Changing a nanobody against the TnpV protein

Our target was the TnpV protein from Lachnospiraceae, possibly just one domain of it: MAIAISYHKGEYGMMYPNIEAEQEKLRLGKFGIMAMEYLEQNHRGRYQMLKMMGRLNEVLQPVEEEANQLLEATVKAYLKKHQPKQKDSTMEMWKIREQAQRTAEETVMAEVINKYH

Our starting nanobody, numbered sequentially along the chain, was: QVKLEESGGGSVQTGGSLRLTCAASGRTDDIFIMGWFRQAPGKEREFVSGITTRGGIRGYADSVKGRFTISRDNAKNTVDLQMNSLKPEDTAIYYCAAITREITGGVLTIYLYWGQGTQVTVSS

Co-folded model of the target and the binder:
């Protein structure tokens, strides 16, 4: 089997291979998928072009990383401000951490996912 | 801002060929992908073809693959769409599109720019 690669002329007369876009395998976590769905629903042309060109991962992985960084920072800030009344209560600490997670997820949705296009 | 101008539209018979050209001007350094969409009456605008500014990676909608060829001239910031074996179903307004990718303050921003469109009519 032979693979044929055609070329195009680029800057300064350099020859570059012509490669057709392939359907990409998505490598996204929860926030990346939410951002992708937001993009599809609100910016369909952008979504279609990125999808058909196999560039969704490239664009959405930075959004995923930004979202996770904000989530972590927000959880830390919440836990610093909300400490258990009973110092060693496993149940109280679990409840505080669960609320920290929910509060942080709301912040990420508002500031990263729903604002990002 | 990026400005896109299309040319090359017109009328042809089934089986004919047309070549569309799109020229980008303005802040073109951030252009990531250039390409073409089309919109037939009563239908949504749909992707036709695109090409990346780095590596020249080409993409085609299934309905045009093998009939249309996209190419780019980096020095002129132009993209051409060679349309062969045209069918009545290819009748539409064709829009040049460009996606920019900017990083400002560590934040990645994607913008989509449109041309004004050029009519392509394929008669039986």
């Amino acid at each position: 089997m032979a693979i044929a690669i055609s070329y195009h002329k680029g800057e300064y007369g350099m020859m570059y291979p012509n490669i057709e876009a392939e359907q990409e395998k998505l490598r996204l976590g929860k926030f990346g998928i939410m951002a992708m769905e937001y993009l599809e629903q609100n910016h369909r042309g952008r979504y279609q072009m990125l999808k058909m060109m196999g560039r969704l991962n490239e664009v959405l992985q930075p959004v995923e990383e930004e979202a996770n960084q904000l989530l972590e920072a927000t959880v830390k800030a919440y836990l610093k401000k909300h400490q258990p009344k009973q110092k060693d209560s496993t149940m109280e600490m679990w409840k505080i951490r669960e609320q920290a997670q929910r509060t942080a997820e709301e912040t990420v949705m508002a500031e990263v996912i729903n604002k990002y296009h | 801002q990026v400005k896109l101008e299309e040319s090359g539209g017109g009328s042809v018979q089934t089986g004919g060929s047309l070549r569309l050209t799109c020229a980008a001007s303005g802040r073109t350094d951030d252009i990531f992908i250039m390409g073409w969409f089309r919109q037939a009456p009563g239908k949504e605008r749909e992707f036709v073809s695109g090409i990346t500014t780095r590596g020249g990676i080409r993409g085609y909608a299934d309905s045009v693959k093998g009939r249309f060829t996209i190419s780019r001239d980096n020095a002129k910031n132009t993209v051409d769409l060679q349309m062969n074996s045209l069918k009545p179903e290819d009748t539409a307004i064709y829009y040049c599109a460009a996606i920019t990718r900017e990083i400002t303050g560590g934040v990645l921003t994607i913008y989509l720019y449109w041309g004004q469109g050029t009519q392509v009519t394929v008669s039986s």

Every structure and binding outcome I describe was computed rather than measured.

We began with G50L, in the binder's CDR2, where the glycine only grazed the target's M53. If I had to sum up the prediction for G50L in a word, it'd be worse, and by a long way. The mutant had no reliable pose. My inference is that a leucine needed more room than this spot offered.

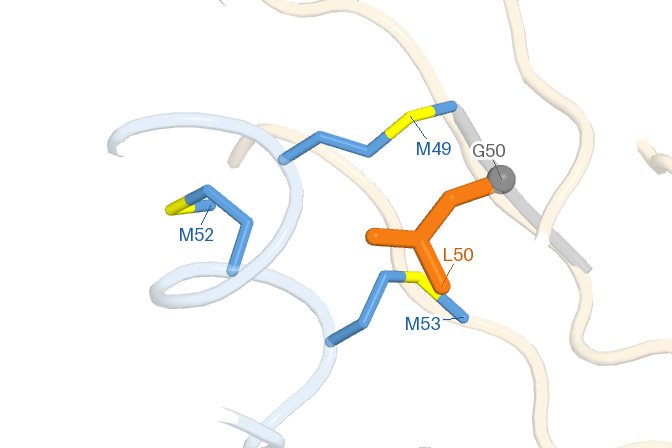
G50L is overlaid on the earlier pose near target M49, M52 and M53, with the old side chain gray, the new one orange and target residues blue. These views use one predicted model apiece and draw its polar contacts as dashes; the text goes by what most predictions agree on, which may be fewer bonds.

Next came T52E, also in CDR2, replacing a threonine that brushed the target's M53 and R55. Applied to the running best, still our starting design, T52E was predicted to be about binding-neutral. The glutamate formed a salt bridge with target R55, but binder F32 came off target E58, and binder F47 off target M53. Those losses may have cancelled the gain, and we kept the threonine.

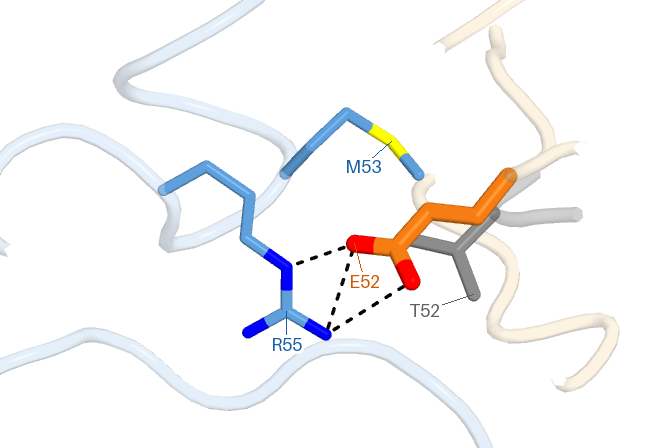
T52E is shown with target M53 and R55.

Next door, I51L changed an isoleucine that made only glancing contact with the target's M53. The modeled complex suggested that I51L, versus the running best, did not appreciably change binding. Leucine sat just as lightly against M53, as you might expect of two similar hydrophobic residues at the margin of an interface. The running best stood.

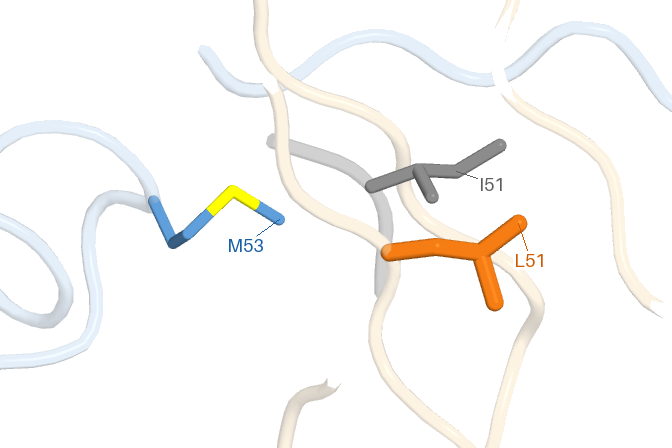
I51L is shown beside target M53.

One mutant combined G50F, G55T and G56Y in CDR2 with L108M in CDR3. Binder G50 and G55 had skimmed the target's M53 and H8, respectively, G56 had no lasting partner, and L108 had rested on the target's V59 and P62. In a word, the prediction was worse, very much so. No dependable pose emerged. Given G50L, I suspect the phenylalanine, but I can't separate it from the other changes.

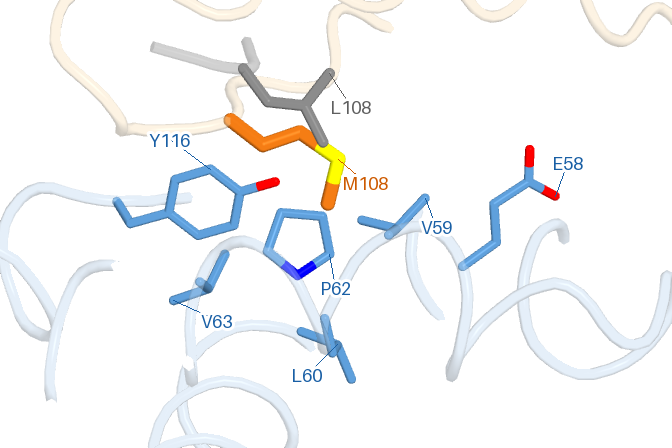
L108M is overlaid on the earlier pose, with target residues including E58, V59 and P62.

In CDR1, I33Y replaced an isoleucine nestled against the target's M49 and M53. Applied to the running best, I33Y strongly disfavored predicted binding. The model could not place this mutant with confidence. Methionines make good partners for a compact aliphatic side chain, and a long, rigid ring tipped with a hydroxyl probably fitted them poorly.

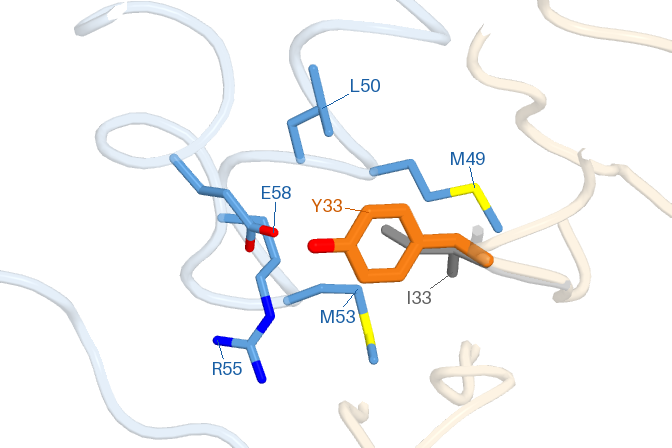
I33Y is overlaid on the earlier pose near target M49, L50 and M53.

Then we had R58T in CDR2, with V107R, L108V and Y111E in CDR3. Binder R58 had made a backbone-to-backbone hydrogen bond with the target's A21, and L108 had leaned on the target's V59 and P62, while V107 and Y111 had no steady contacts. The modeled complex suggested that these changes, versus the running best, tightened binding. We carried all four forward.

Binder T58 kept the bond to target A21, added another with the backbone of I19, and packed against N18. Binder G56 also bonded to target I19, and framework I70 to target S6. Threonine favors extended backbones, which may have suited this strand-like pairing. In CDR3, R107 formed a salt bridge with the target's E66 and a hydrogen bond to the backbone of the target's E111. The binder's own E111 paired with target R46, while V108 had no stable contact. Both backbone pairing and complementary charges could have helped, but no single change can take the credit.

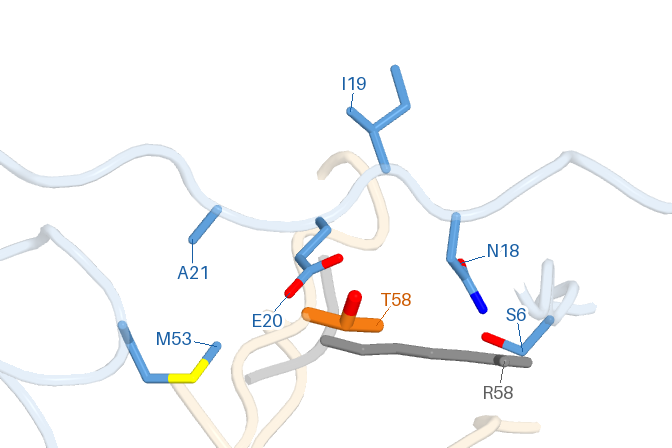
R58T is shown with target residues including N18, I19, E20 and A21.

On that new running best came T52E, I57V, I99M and L112Y together. Binder T52 had lightly touched the target's M53 and R55, and I57 had packed against A21 and R55. In CDR3, I99 had lain on the target's M49 and L50, and L112 on G45 and R46. My one-word summary of the prediction would be worse, by a wide margin. There was no trustworthy pose to inspect. T52E alone had been tolerated in the starting design, so crowding of the target helix by the longer M99 or bulkier Y112 is plausible, though untested.

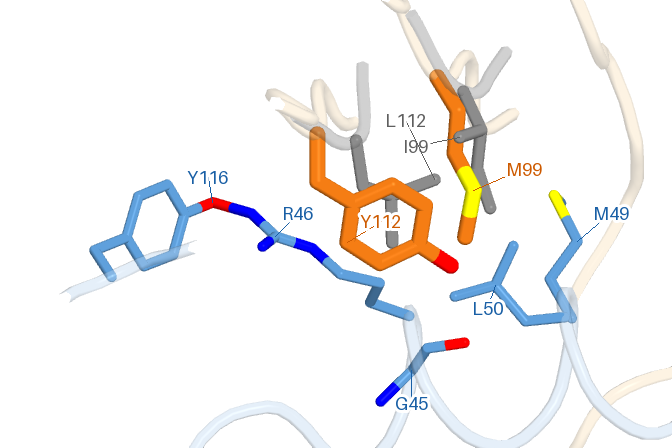
I99M and L112Y are shown with target residues including G45, R46, M49 and L50.

R101T changed a CDR3 arginine that formed a salt bridge with the target's E58. Applied to the running best, it was essentially binding-neutral in the prediction. The threonine found no regular partner, so the bridge had apparently been worth little, perhaps because water competes well for exposed charges. We stayed with arginine.

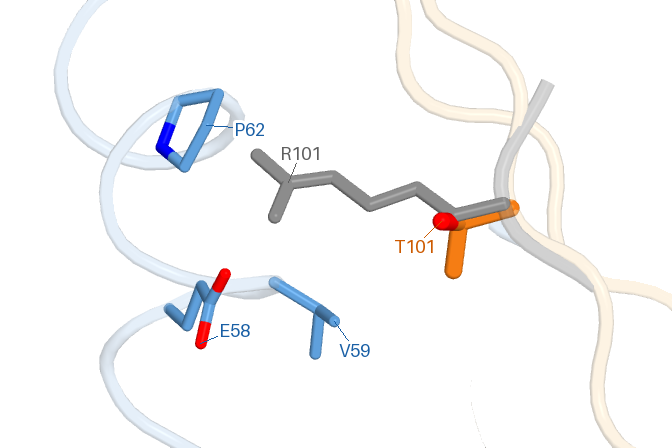
R101T is shown with target E58, V59 and P62.

Further along the loop, I103R replaced an isoleucine with no persistent target contact. The modeled complex suggested that I103R left binding much as it was in the running best. The arginine did not engage the target either, although binder F32 slipped off target L50. A charge with no partner presumably had little to offer, and we did not keep it.

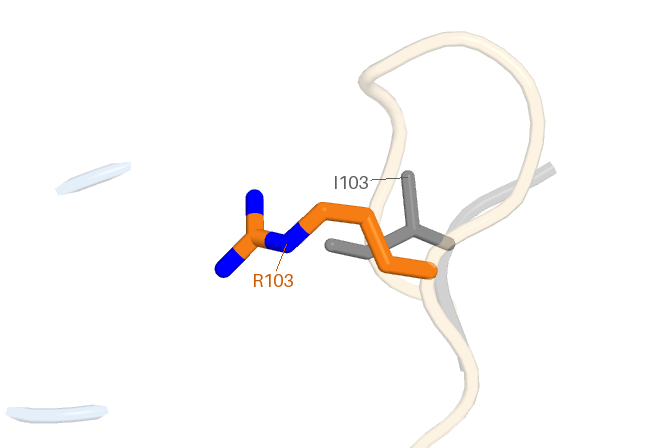
I103R is shown with no target residue close enough to draw.

Another mutant carried G55S, I99L, R101L and I110T. Binder G55 had grazed the target's H8 and P17, I99 had packed on M49 and L50, and R101 had paired with E58. Binder I110 had touched the target's V59 and used its backbone to hydrogen-bond with R46 and H117. In a word, the prediction was neutral, and the running best stayed.

The pose shifted. Binder T110 added hydrogen bonds to target R46 and H117, and L99 reached R46 as well, while S55 had no steady contact and L101 only brushed target E58 and V59. Meanwhile CDR2 lost the bond from G56 to target I19 and its packing on N18 and A21. Gains in one loop may have been offset in the other.

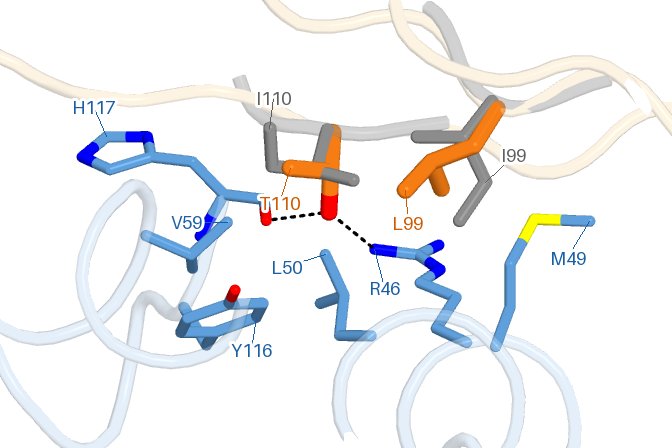
I110T and I99L are shown near target R46, M49, L50 and V59, with the old binder laid onto the new pose.

Now take G35Y, T52N, A97R and I99V. Binder G35 in CDR1 had just reached the target's M49, and T52 had skimmed M53 and R55. In CDR3, A97 had sat against target M49, and I99 against M49 and L50. Applied to the running best, this set heavily disfavored predicted binding. The nanobody adopted a different pose, with Y35 on the target's K30 and M109, N52 on E37, R97 paired with E105, and V99 on M109. I'd infer that large residues at 35 and 97 left no room for target M49, though neither was tried alone.

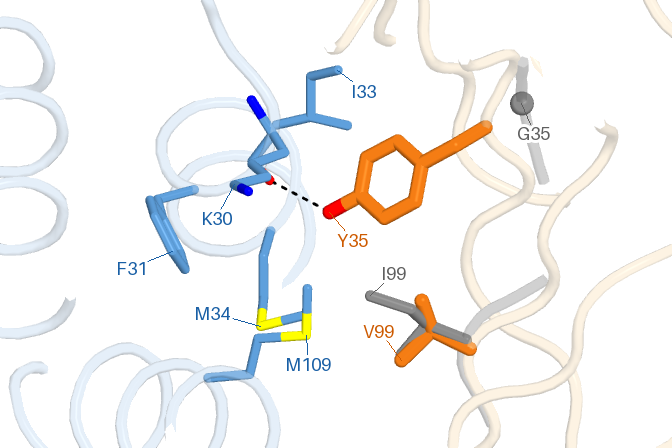
G35Y and I99V are shown near target K30, F31 and M109, with the old binder laid onto the new pose.

Back in CDR2, G56H changed a glycine whose backbone bonded to that of the target's I19. The modeled complex suggested that G56H made no real difference to binding versus the running best. Histidine kept that bond and packed against target H8, while binder I99 gained target R46 and binder F32 lost target L50. The backbone seemed to matter more here than the side chain, and we retained glycine.

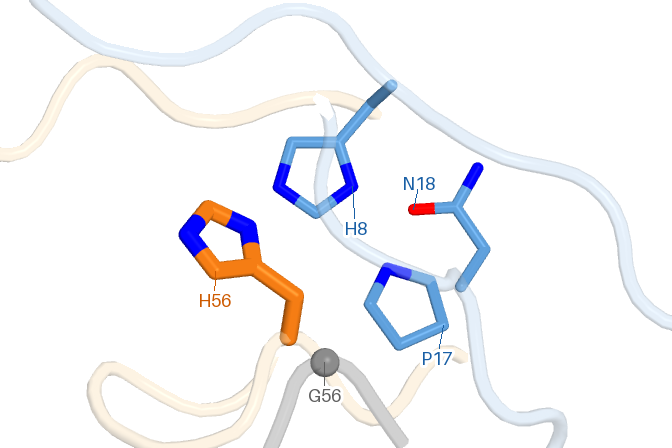
G56H is shown with target H8, P17 and N18.

We also saw I110T by itself. Recall that this isoleucine packed on the target's V59 and made backbone hydrogen bonds with R46 and H117. If I had to sum up the prediction for I110T in a word, it'd be better, and it joined the running best.

Threonine kept the V59 packing and the backbone bond to target R46, and added a further hydrogen bond to that arginine. It is branched like isoleucine but carries a hydroxyl, which probably suited a spot between a hydrophobic residue and a charged one. The gain came despite losing the bond to target H117 and the salt bridge from binder E111 to target R46. In the earlier combination, the accompanying changes may have masked this benefit.

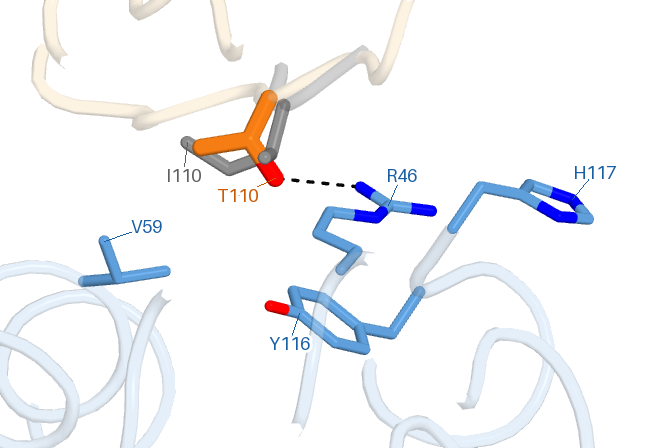
I110T is shown with target R46, V59, Y116 and H117.

G50R returned us to the binder glycine that lay just within reach of target M53. Applied to the running best, G50R was predicted to disfavor binding severely. The nanobody settled into a different pose, with the arginine packed on target M52 and hydrogen-bonded to the backbones of E20 and M52. Those contacts likely came at the price of the original fit.

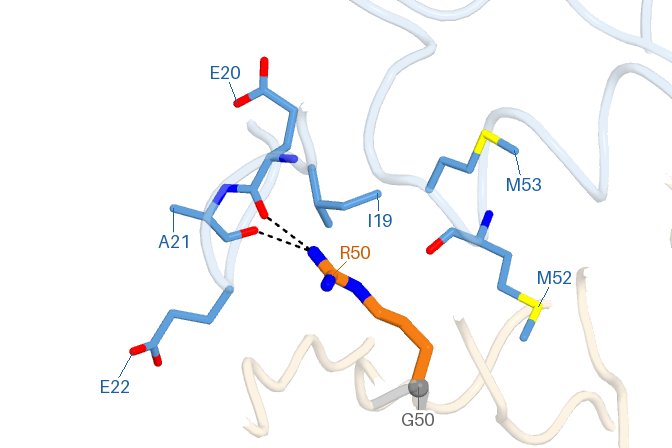
G50R is shown near target E20, M52 and M53, with the old binder laid onto the new pose.

G50N put a smaller polar residue in place of that same glycine beside target M53. The modeled complex suggested that G50N, versus the running best, greatly loosened binding. No convincing pose was found. Since hydrophobic, charged and neutral polar replacements had all fared badly, the likely problem was space, or a need for glycine's backbone flexibility.

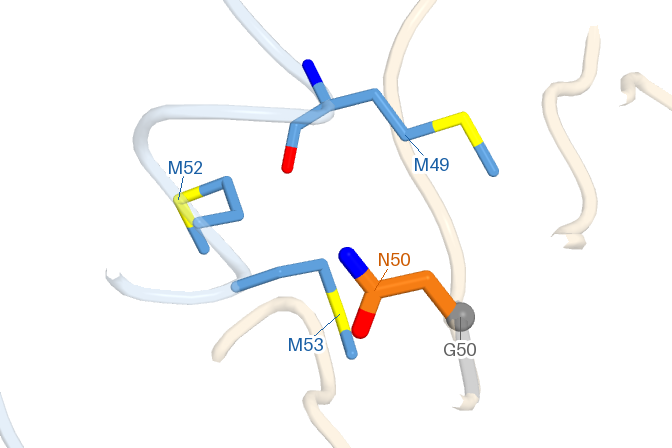
G50N is overlaid on the earlier pose near target M49, M52 and M53.

Then came I33L, G55P, I99L and R101P. Binder I33 had packed on the target's M49 and M53, G55 had brushed H8, I99 had contacted R46, M49 and L50, and R101 had paired with E58. In a word, the prediction was worse, and markedly so.

The pose moved. Both leucines kept their hydrophobic partners, though L99 lost target R46, and neither proline held a contact. Binder F32 came away from target R55 and E58, and binder G56 lost its bond to target I19. Other replacements at 55 and 101 had been tolerated, as had I99L in combination, so the prolines may have distorted their loops, but I can't exclude I33L.

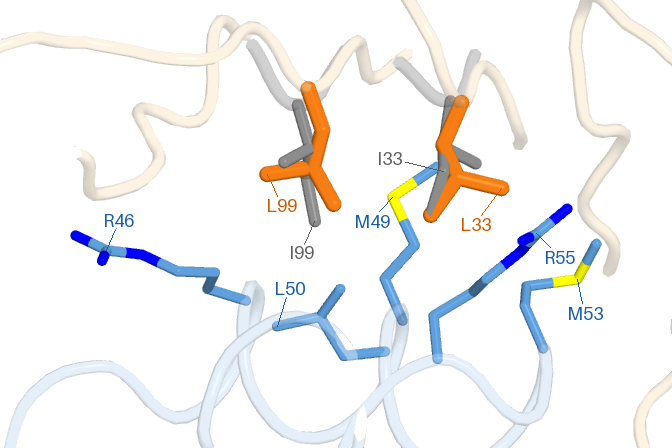
I33L and I99L are shown with target R46, M49, L50, M53 and R55.

That left the design carrying R58T, V107R, L108V, I110T and Y111E as the overall best. Its predicted binding was far better than the start's, with moderate confidence in the modeled interface. Here is its sequence: QVKLEESGGGSVQTGGSLRLTCAASGRTDDIFIMGWFRQAPGKEREFVSGITTRGGITGYADSVKGRFTISRDNAKNTVDLQMNSLKPEDTAIYYCAAITREITGGRVTTELYWGQGTQVTVSS

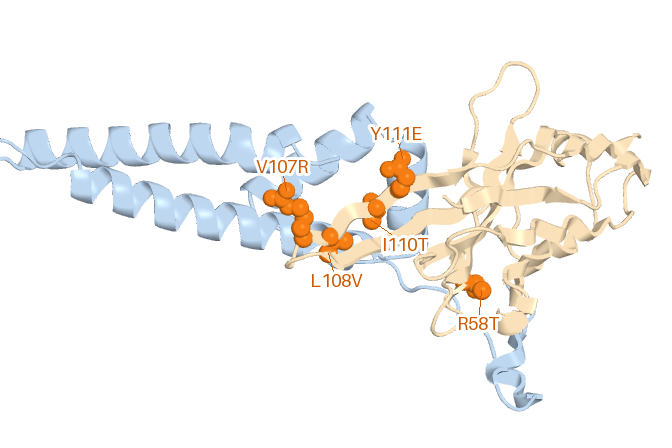
The whole final complex is shown with the target pale blue, the binder pale orange and side chains that differ from the start as orange spheres.

So what does this target want? The predictions favored a close hydrophobic fit over its helical patch around M49, L50, M52 and M53, supplied by binder I33, F37, F47, A97 and I99, with F32 and L112 on the flanks. They favored an extended CDR2, with T58 in the best design, pairing its backbone with target I19 and A21. And they favored a small, branched, hydroxyl-bearing residue at binder 110, between target R46 and V59.

Around that core, binder E44, K65 and R107 met opposite charges on target R44, E20 and E66, although none was tested alone, and the salt bridges from binder 101 and 111 appeared dispensable. Above all, the predictions favored keeping glycine at binder 50 and avoiding tyrosine at 33. More tentatively, they argued against extra bulk at 35, 97 and 112, and against prolines at 55 and 101.